A tryptophan on one of the target's helices marked this site, with a proline a turn away and several arginines nearby. The target was a TNase-like domain-containing protein from Synechococcales, possibly a single domain of it, and the binder was a helical minibinder of 78 residues. All structures and binding outcomes here were computed, with no affinity measurements behind them.

Target sequence: MPDRLLSTLLLALCLGVTGPGRAAPAFRATVISVGDGDSLRVRRGDQRITIRLACIDAPERSQSPWGEWAWQALRRRLPIGLPLTVAPRSRDRYGRTVAEVISGSSIGLAQVEAGLAFVDHRHLGACDVRSYLDAEARARRRRLGVWTLPQGVTRPWDYRREQRLGRSHGRQFRSD

Starting binder: NPETEADLREIERLQREFNRIFPVFQANMRELKRMLKAGISPDSEEVKRTRRAIPFVINVLLEITLEKLRLWQAIDRR

Predicted starting complex, target first:
Amino acid sequence: MPDRLLSTLLLALCLGVTGPGRAAPAFRATVISVGDGDSLRVRRGDQRITIRLACIDAPERSQSPWGEWAWQALRRRLPIGLPLTVAPRSRDRYGRTVAEVISGSSIGLAQVEAGLAFVDHRHLGACDVRSYLDAEARARRRRLGVWTLPQGVTRPWDYRREQRLGRSHGRQFRSD
Amino acid sequence: NPETEADLREIERLQREFNRIFPVFQANMRELKRMLKAGISPDSEEVKRTRRAIPFVINVLLEITLEKLRLWQAIDRR
Repeated sequence: MPDRLLSTLLLALCLGVTGPGRAAPAFRATVISVGDGDSLRVRRGDQRITIRLACIDAPERSQSPWGEWAWQALRRRLPIGLPLTVAPRSRDRYGRTVAEVISGSSIGLAQVEAGLAFVDHRHLGACDVRSYLDAEARARRRRLGVWTLPQGVTRPWDYRREQRLGRSHGRQFRSD
Repeated sequence: NPETEADLREIERLQREFNRIFPVFQANMRELKRMLKAGISPDSEEVKRTRRAIPFVINVLLEITLEKLRLWQAIDRR
């Protein structure tokens, strides 16, 4: 017992680093831009940081109209220059910051409450599970956003998979 | 509670309006896809006209969605 406890403490202290699984401290930032319904860029001092909203997955911009709704709603909540708090939860495999964003309340949770994003069950353990699931259940019962139509709302993770596997035939036009 | 009943009636009205408008959006999206698949130029007036209508309809549908949310949140606070 003492050897295992001592070794673990000494390793963490000796390295002087944040160990795996330790959340980075929350920080203040300002909005630079909103990329889609679950991503934004922020400024922290002289750094520009791309944020992926934790625990949610919004329709892709090309998933019309739901992707456009999610993006427009997020832009309205996060005008350029707005001060906000970033609470990092993890990094994704591309090294991007996955975080909850707070401006009065959780912005990701607000997207789910409005039916403009799904809960991402694969990564939900980083967030208040009950709050996110309850918000999604309310949005669904209230037929908001993606829940207005019981058919035809492909989950964003399925949509991305379909795009990778078989979108070559009948070229889709994207408008900017 | 009369305020809650009024809010529920307004939610139902907003849902009916959504259901009336959403097929118009779907029709515009289908027509746009048809024209582009048929090789009609994105710069043609008929493609541009269809494309211009889509953002307006999307915004109307979003406003309905957000107003329904506001009404539900008002009901929740009671």

Each variant was compared with the parent sequence, the best design up to that point. The binder's first helix supplied the positions discussed up to 36, and its second helix those from 54 onward.

## Variant 1: positions 36 and 69

The swaps were L to V at position 36, which had touched target F173, and L to M at position 69, which had rested against target E113, A114 and L144. Predicted affinity decreased, and the parent sequence stayed. V36 made no lasting contact, while M69 kept target A114 and L144. Flexible methionine may have filled this patch less snugly, though the swaps were not tested separately.

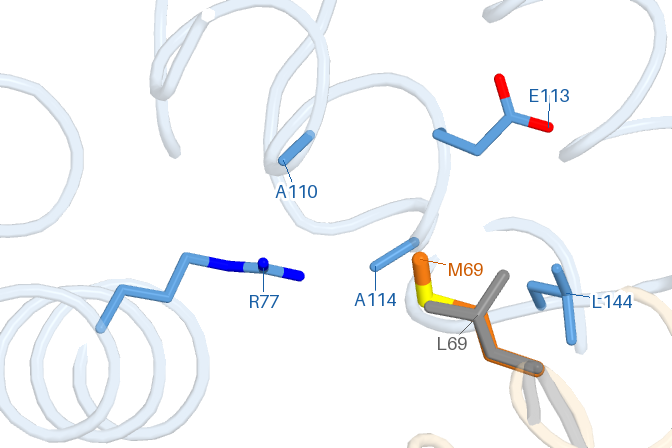
L to M at binder position 69 near target E113, A114 and L144, with the old side chain gray, the new one orange and target residues blue. The close-ups each come from a single predicted structure, whose polar contacts are dashed; the description keeps to bonds found in a majority of the models.

## Variant 2: positions 19 and 22

N to D at position 19 replaced a residue with no regular target contact, and F to Y at position 22 altered a ring lying against target P65, W66 and L149. The pair was predicted to be harmless but brought no gain, so it was not kept. Y22 held the same partners, suggesting room for a hydroxyl. D19 only grazed target R143, which binder Q15 now leaned on.

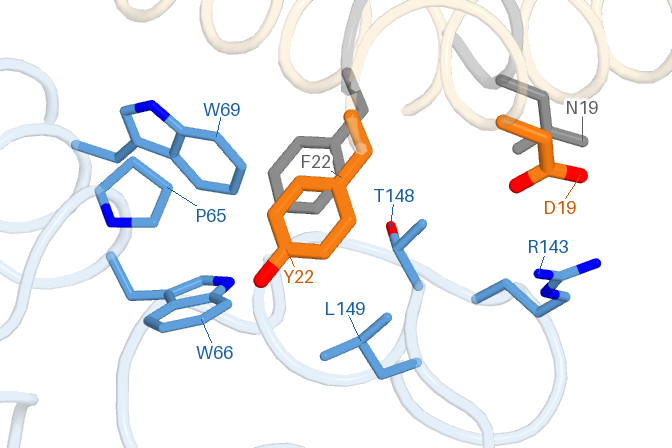
F to Y at position 22 and N to D at position 19, with target P65, W66, R143 and L149.

## Variant 3: positions 61 and 63

This variant combined L to K at position 61, which had contacted target W69, with E to D at position 63, which had formed a salt bridge with target R76. It was predicted to be harmful and was dropped. Both contacts survived, so they offered little explanation. Placing a charge beside the tryptophan's largely nonpolar ring may have been costly.

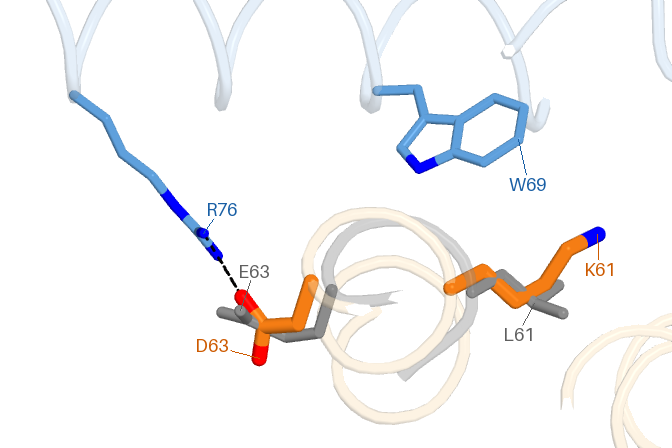
L to K at position 61 and E to D at position 63, with target W69 and R76.

## Variant 4: positions 36 and 63

L to I at position 36, the contact with target F173, accompanied E to D at position 63, the partner of target R76. Predicted affinity was essentially unchanged, as was the parent sequence. I36 lost its contact and D63 kept the bridge. Target F173 therefore seemed dispensable, shifting suspicion toward binder M69 in variant 1 and K61 in variant 3.

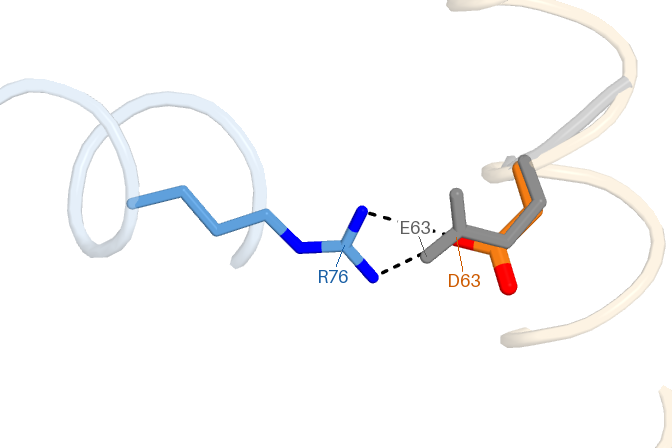
E to D at position 63, beside target R76.

## Variant 5: positions 61 and 68

L to G at position 61 removed a side chain that had touched target W69. K to W at position 68 replaced one that had hydrogen-bonded to the backbone of target R143 and lain against L144. Predicted affinity decreased sharply, and the variant was discarded. No reliable binding arrangement emerged. Glycine offers little packing and weakens helices, while tryptophan lacks lysine's slender reach, so either could have been responsible.

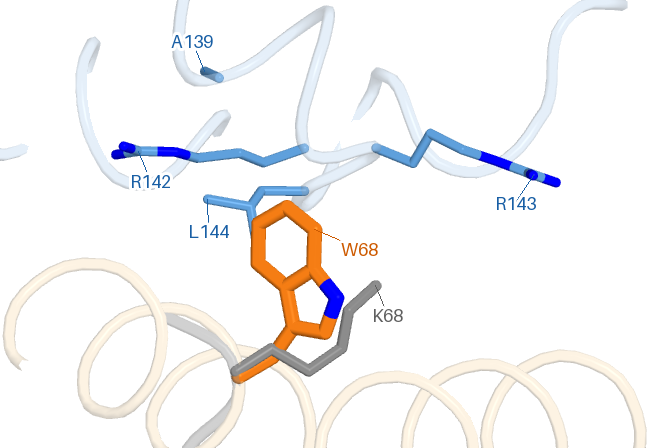
K to W at position 68, laid onto the earlier design's pose near target R142, R143 and L144.

## Variant 6: positions 18 and 76

The swaps were F to D at position 18, which had sat against target W69 and T148, and D to Q at position 76, which had bridged to target R142 near the like-charged E113. Together they were predicted to be severely damaging and were rejected. The binder docked differently, with D18 pairing with target R4 and Q76 making no consistent contact. Losing both an aromatic contact and a salt bridge probably undermined the original placement.

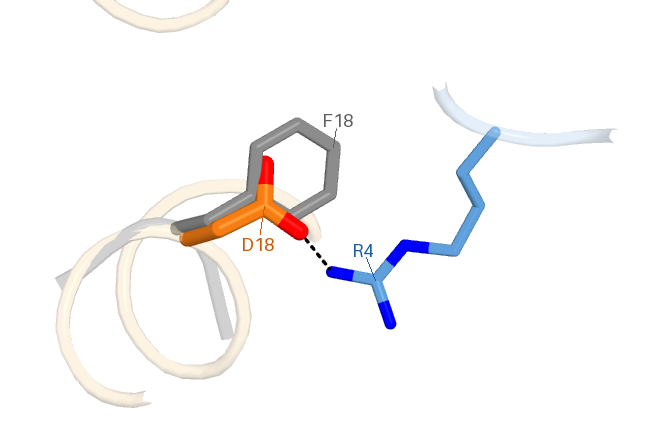
F to D at position 18 beside target R4, with the old binder laid onto the new pose.

## Variant 7: positions 58 and 59

I to W at position 58 replaced a residue that had contacted target P65 and E68, with a backbone hydrogen bond to W69. N to V at position 59 replaced one that had merely brushed target Q72 and R76. A large decrease in predicted affinity ruled the pair out. W58 touched target P65, E68 and W69, but V59 touched nothing steadily, and binder E63 lost its bridge to target R76. The bulky ring or the branched valine may have disturbed how the helix sat.

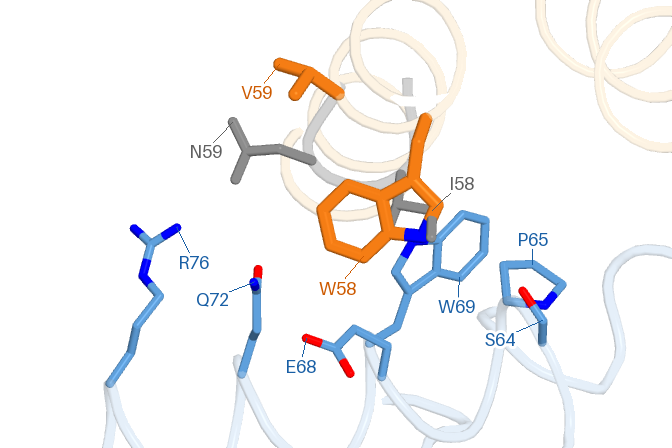
I to W at position 58 and N to V at position 59, with target P65, E68, W69, Q72 and R76.

## Variant 8: positions 15 and 61

Q to H at position 15, previously in faint contact with target R143 and T148, came with L to W at position 61, against target W69. The swaps were predicted to be tolerated, without displacing the parent sequence. H15 hydrogen-bonded to target R143 and W61 stayed on target W69, but binder I58 lost its hold on target P65 and its backbone hydrogen bond. Gains and losses may have cancelled.

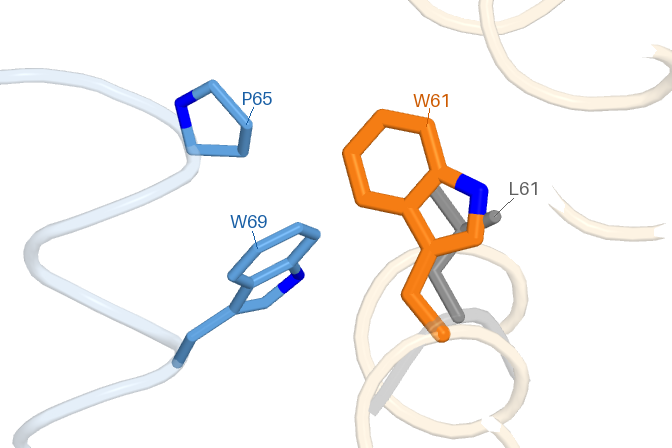
L to W at position 61, with target P65 and W69.

## Variant 9: positions 36 and 69

Here the swaps were L to E at position 36, formerly on target F173, and L to I at position 69, formerly on target E113, A114 and L144. They were predicted to be damaging and were left behind. E36 had no stable partner, and the binder shifted, bringing I69 against target A114 and L116. As with methionine, this hinted that leucine's particular shape suited the patch.

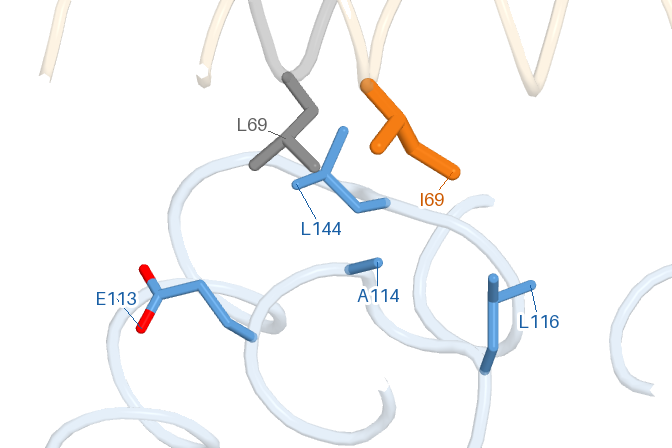
L to I at position 69, with target E113, A114, L116 and L144.

## Variant 10: positions 59 and 61

N to T at position 59, which had skimmed target Q72 and R76, was paired with L to W at position 61, the neighbor of target W69. Predicted affinity decreased steeply, so the parent sequence remained. The complex could not be modelled with confidence. Since binder W61 had been tolerated in variant 8, threonine was the likelier cause. Like valine, it branches close to the backbone and is a poor helix former.

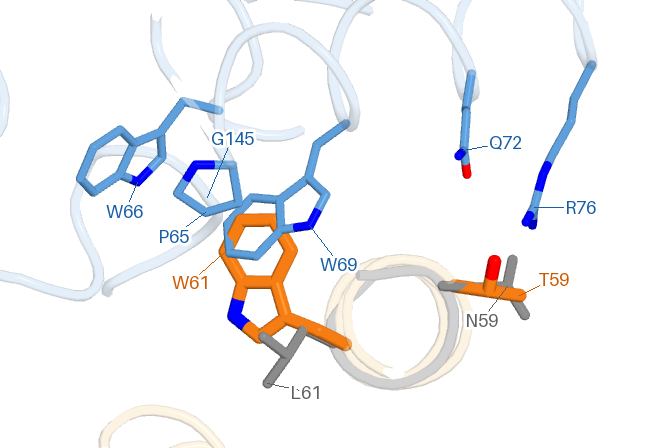
N to T at position 59 and L to W at position 61, laid onto the earlier design's pose near target W69, Q72 and R76.

## Variant 11: positions 62 and 76

L to V at position 62 shortened a residue touching target W69 and Q72, while D to E at position 76 lengthened the partner of target R142. The combination was predicted to be harmful and was not retained. V62 met target W69, A73 and R76, and E76 kept the salt bridge. Binder I58 lost target P65 and its backbone hydrogen bond, but similar losses had been tolerated in variant 8, leaving the cause unclear.

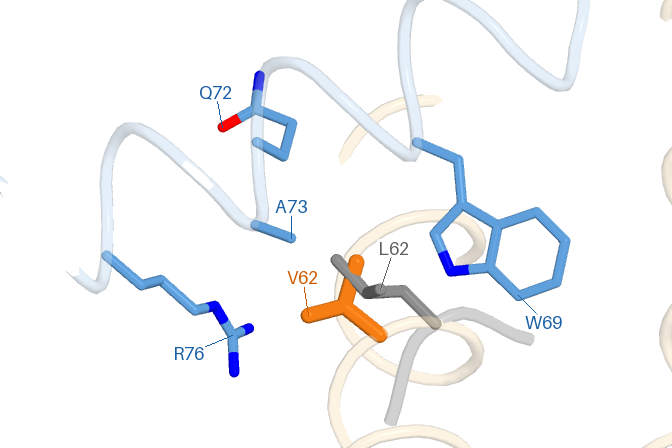
L to V at position 62, with target W69, Q72, A73 and R76.

## Variant 12: positions 61 and 72

This variant carried L to W at position 61, beside target W69, and W to E at position 72, whose ring had lain against target R142. Predicted affinity decreased greatly, and neither swap went forward. The binder moved, with W61 touching target P65 and W69, and E72 contacting target R142 without a salt bridge. Given variant 8, the missing ring at position 72 was the stronger suspect, since tryptophan offers arginine a broad surface that glutamate cannot.

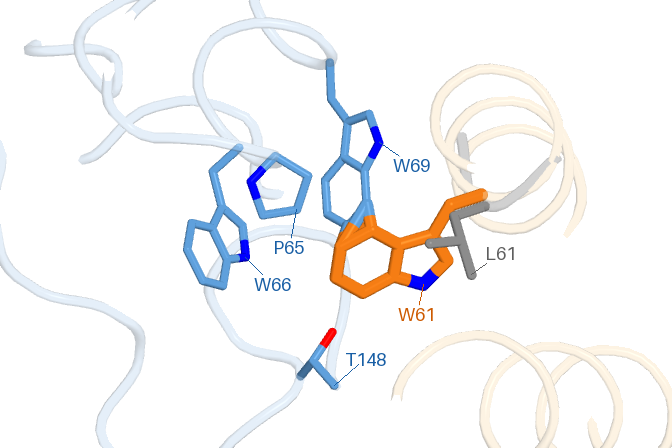
L to W at position 61, with target P65, W66, W69 and T148.

## Variant 13: positions 22 and 58

F to Y at position 22, against target P65, W66 and L149, was joined by I to R at position 58, which had touched target P65 and E68 and hydrogen-bonded through its backbone to W69. Predicted affinity increased, and this became the parent sequence. Y22 kept target P65 and L149. R58 preserved isoleucine's contacts and added a salt bridge to target E68. Tyrosine had brought no gain in variant 2, so arginine, with its packing stem and charged tip, probably contributed more.

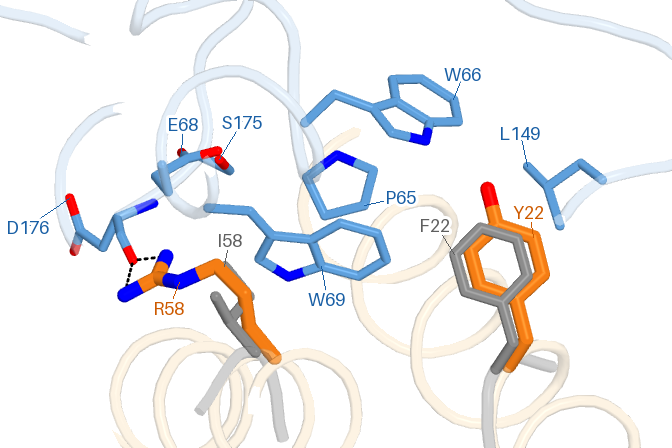
I to R at position 58 and F to Y at position 22, with target P65, E68, W69 and L149.

## Variant 14: positions 22 and 62

The swaps were Y to V at position 22, which had covered target P65 and L149, and L to R at position 62, which had touched target W69. They were predicted to be very harmful and were abandoned. No dependable pose was found. Valine may have been too small to replace the ring, or the new arginine may have been repelled by target R76.

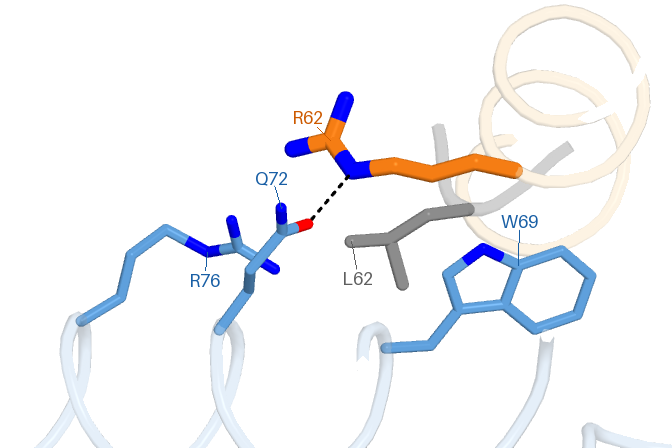
L to R at position 62, near target W69, Q72 and R76.

## Variant 15: positions 54 and 62

I to L at position 54, which had no sustained target contact, came with L to K at position 62, on target W69. Predicted affinity held about level, and the parent sequence stood. L54 remained uninvolved. K62 lay against target W69 and hydrogen-bonded to Q72, perhaps offsetting its proximity to the positive R76. Positive charge alone thus seemed insufficient to explain variant 14.

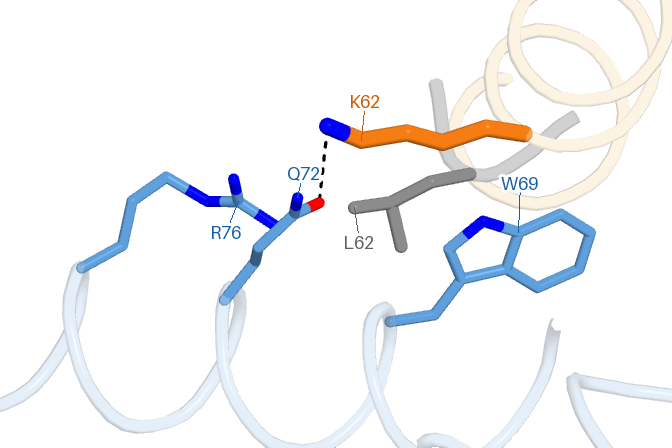
L to K at position 62, with target W69, Q72 and R76.

## Variant 16: positions 19 and 62

N to D at position 19, until then without a steady partner, was combined with L to F at position 62, on target W69. The pair was predicted to be advantageous and formed the new parent sequence. D19 made a salt bridge with target R143, and F62 spread across target W69, Q72, A73 and R76. Binder T65 also settled against target W69 and G145, hydrogen-bonding to the latter's backbone. Aspartate had added nothing in variant 2, but its bridge was new here, so both swaps may have helped.

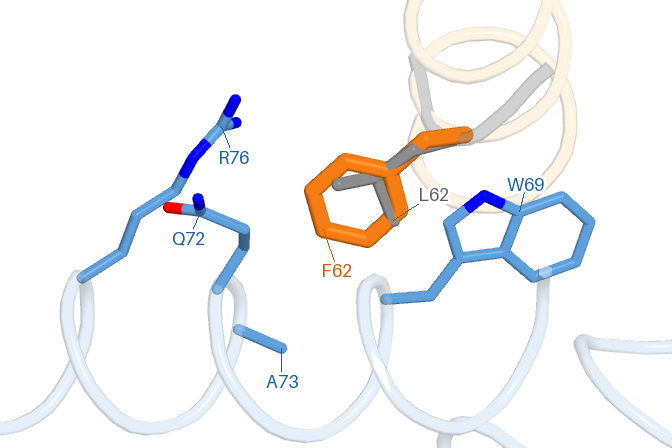
L to F at position 62, with target W69, Q72, A73 and R76.

## Variant 17: positions 62 and 63

F to S at position 62 removed the ring spanning target W69, Q72, A73 and R76, and E to K at position 63 reversed the charge facing target R76. Predicted affinity decreased, leaving the parent sequence in place. S62 reached only target W69, and K63 found no lasting partner. Reduced packing and the broken salt bridge were both plausible causes.

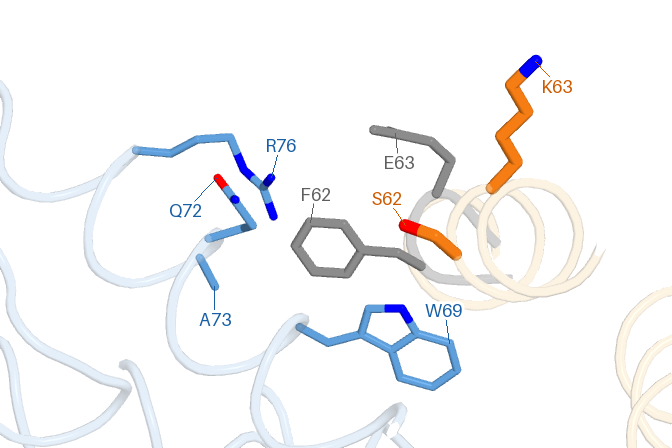
F to S at position 62 and E to K at position 63, with target W69, Q72, A73 and R76.

## Variant 18: positions 62 and 68

F to D at position 62 replaced the same broad contact around target W69. K to W at position 68 replaced a residue that had touched target L144 and hydrogen-bonded to the backbone of R142 and R143. The swaps were predicted to be highly damaging and were not adopted. The binder took another pose, with D62 disengaged and W68 against target W69, A114 and L116. As in variant 5, losing the lysine may have released the target's loop, though the accompanying swap could also have been responsible.

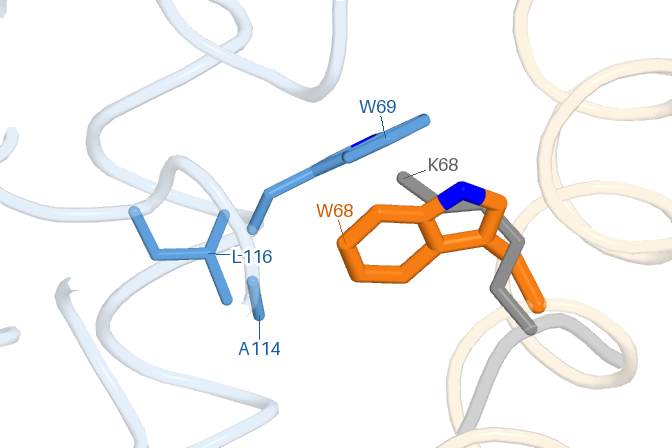
K to W at position 68 with target W69, A114 and L116, the old binder laid onto the new pose.

## The resulting design

Variant 16 was the best overall, with a confidently modelled interface and a large increase in predicted affinity over the start. It carried N to D at position 19, F to Y at position 22, I to R at position 58 and L to F at position 62.

Final binder: NPETEADLREIERLQREFDRIYPVFQANMRELKRMLKAGISPDSEEVKRTRRAIPFVRNVLFEITLEKLRLWQAIDRR

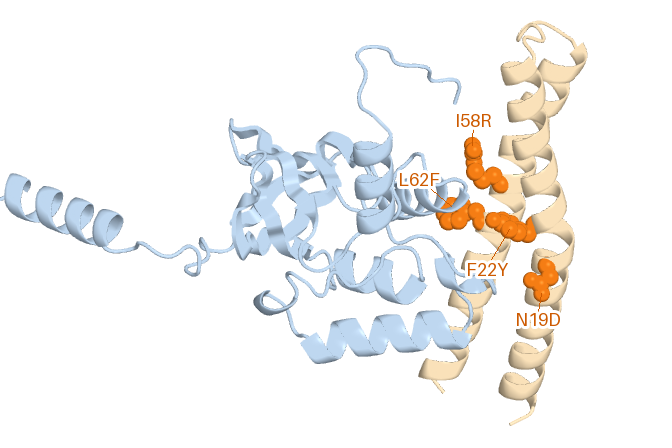
The whole final complex, with the target pale blue, the binder pale orange and side chains that differ from the start as orange spheres.

## What the target wanted

Because swaps came in pairs, individual preferences remained inferences. The predictions favored nonpolar cover around target W69, supplied by binder F18, L61 and F62, and an aromatic ring at position 22 against target P65 and L149. Binder R58 fitted beside target P65 and E68, although its salt bridge was not a steady feature of the final model.

Around that center, the predictions favored acidic binder residues at positions 19, 63 and 76, facing target R143, R76 and R142 respectively. They also favored keeping binder T65 and K68 for hydrogen bonds to the target's backbone, L69 against target A114 and L144, and W72 against target R142. The contact at binder position 36 appeared expendable.

The swaps to avoid, judging by predicted affinity, were those trading the rings at binder positions 18, 22, 62 or 72 for small or acidic residues. Tryptophan at 58 or 68, valine or threonine at 59, glycine or lysine at 61, arginine or valine at 62, lysine at 63, methionine or isoleucine at 69 and glutamine at 76 also appeared only in variants predicted to bind more weakly.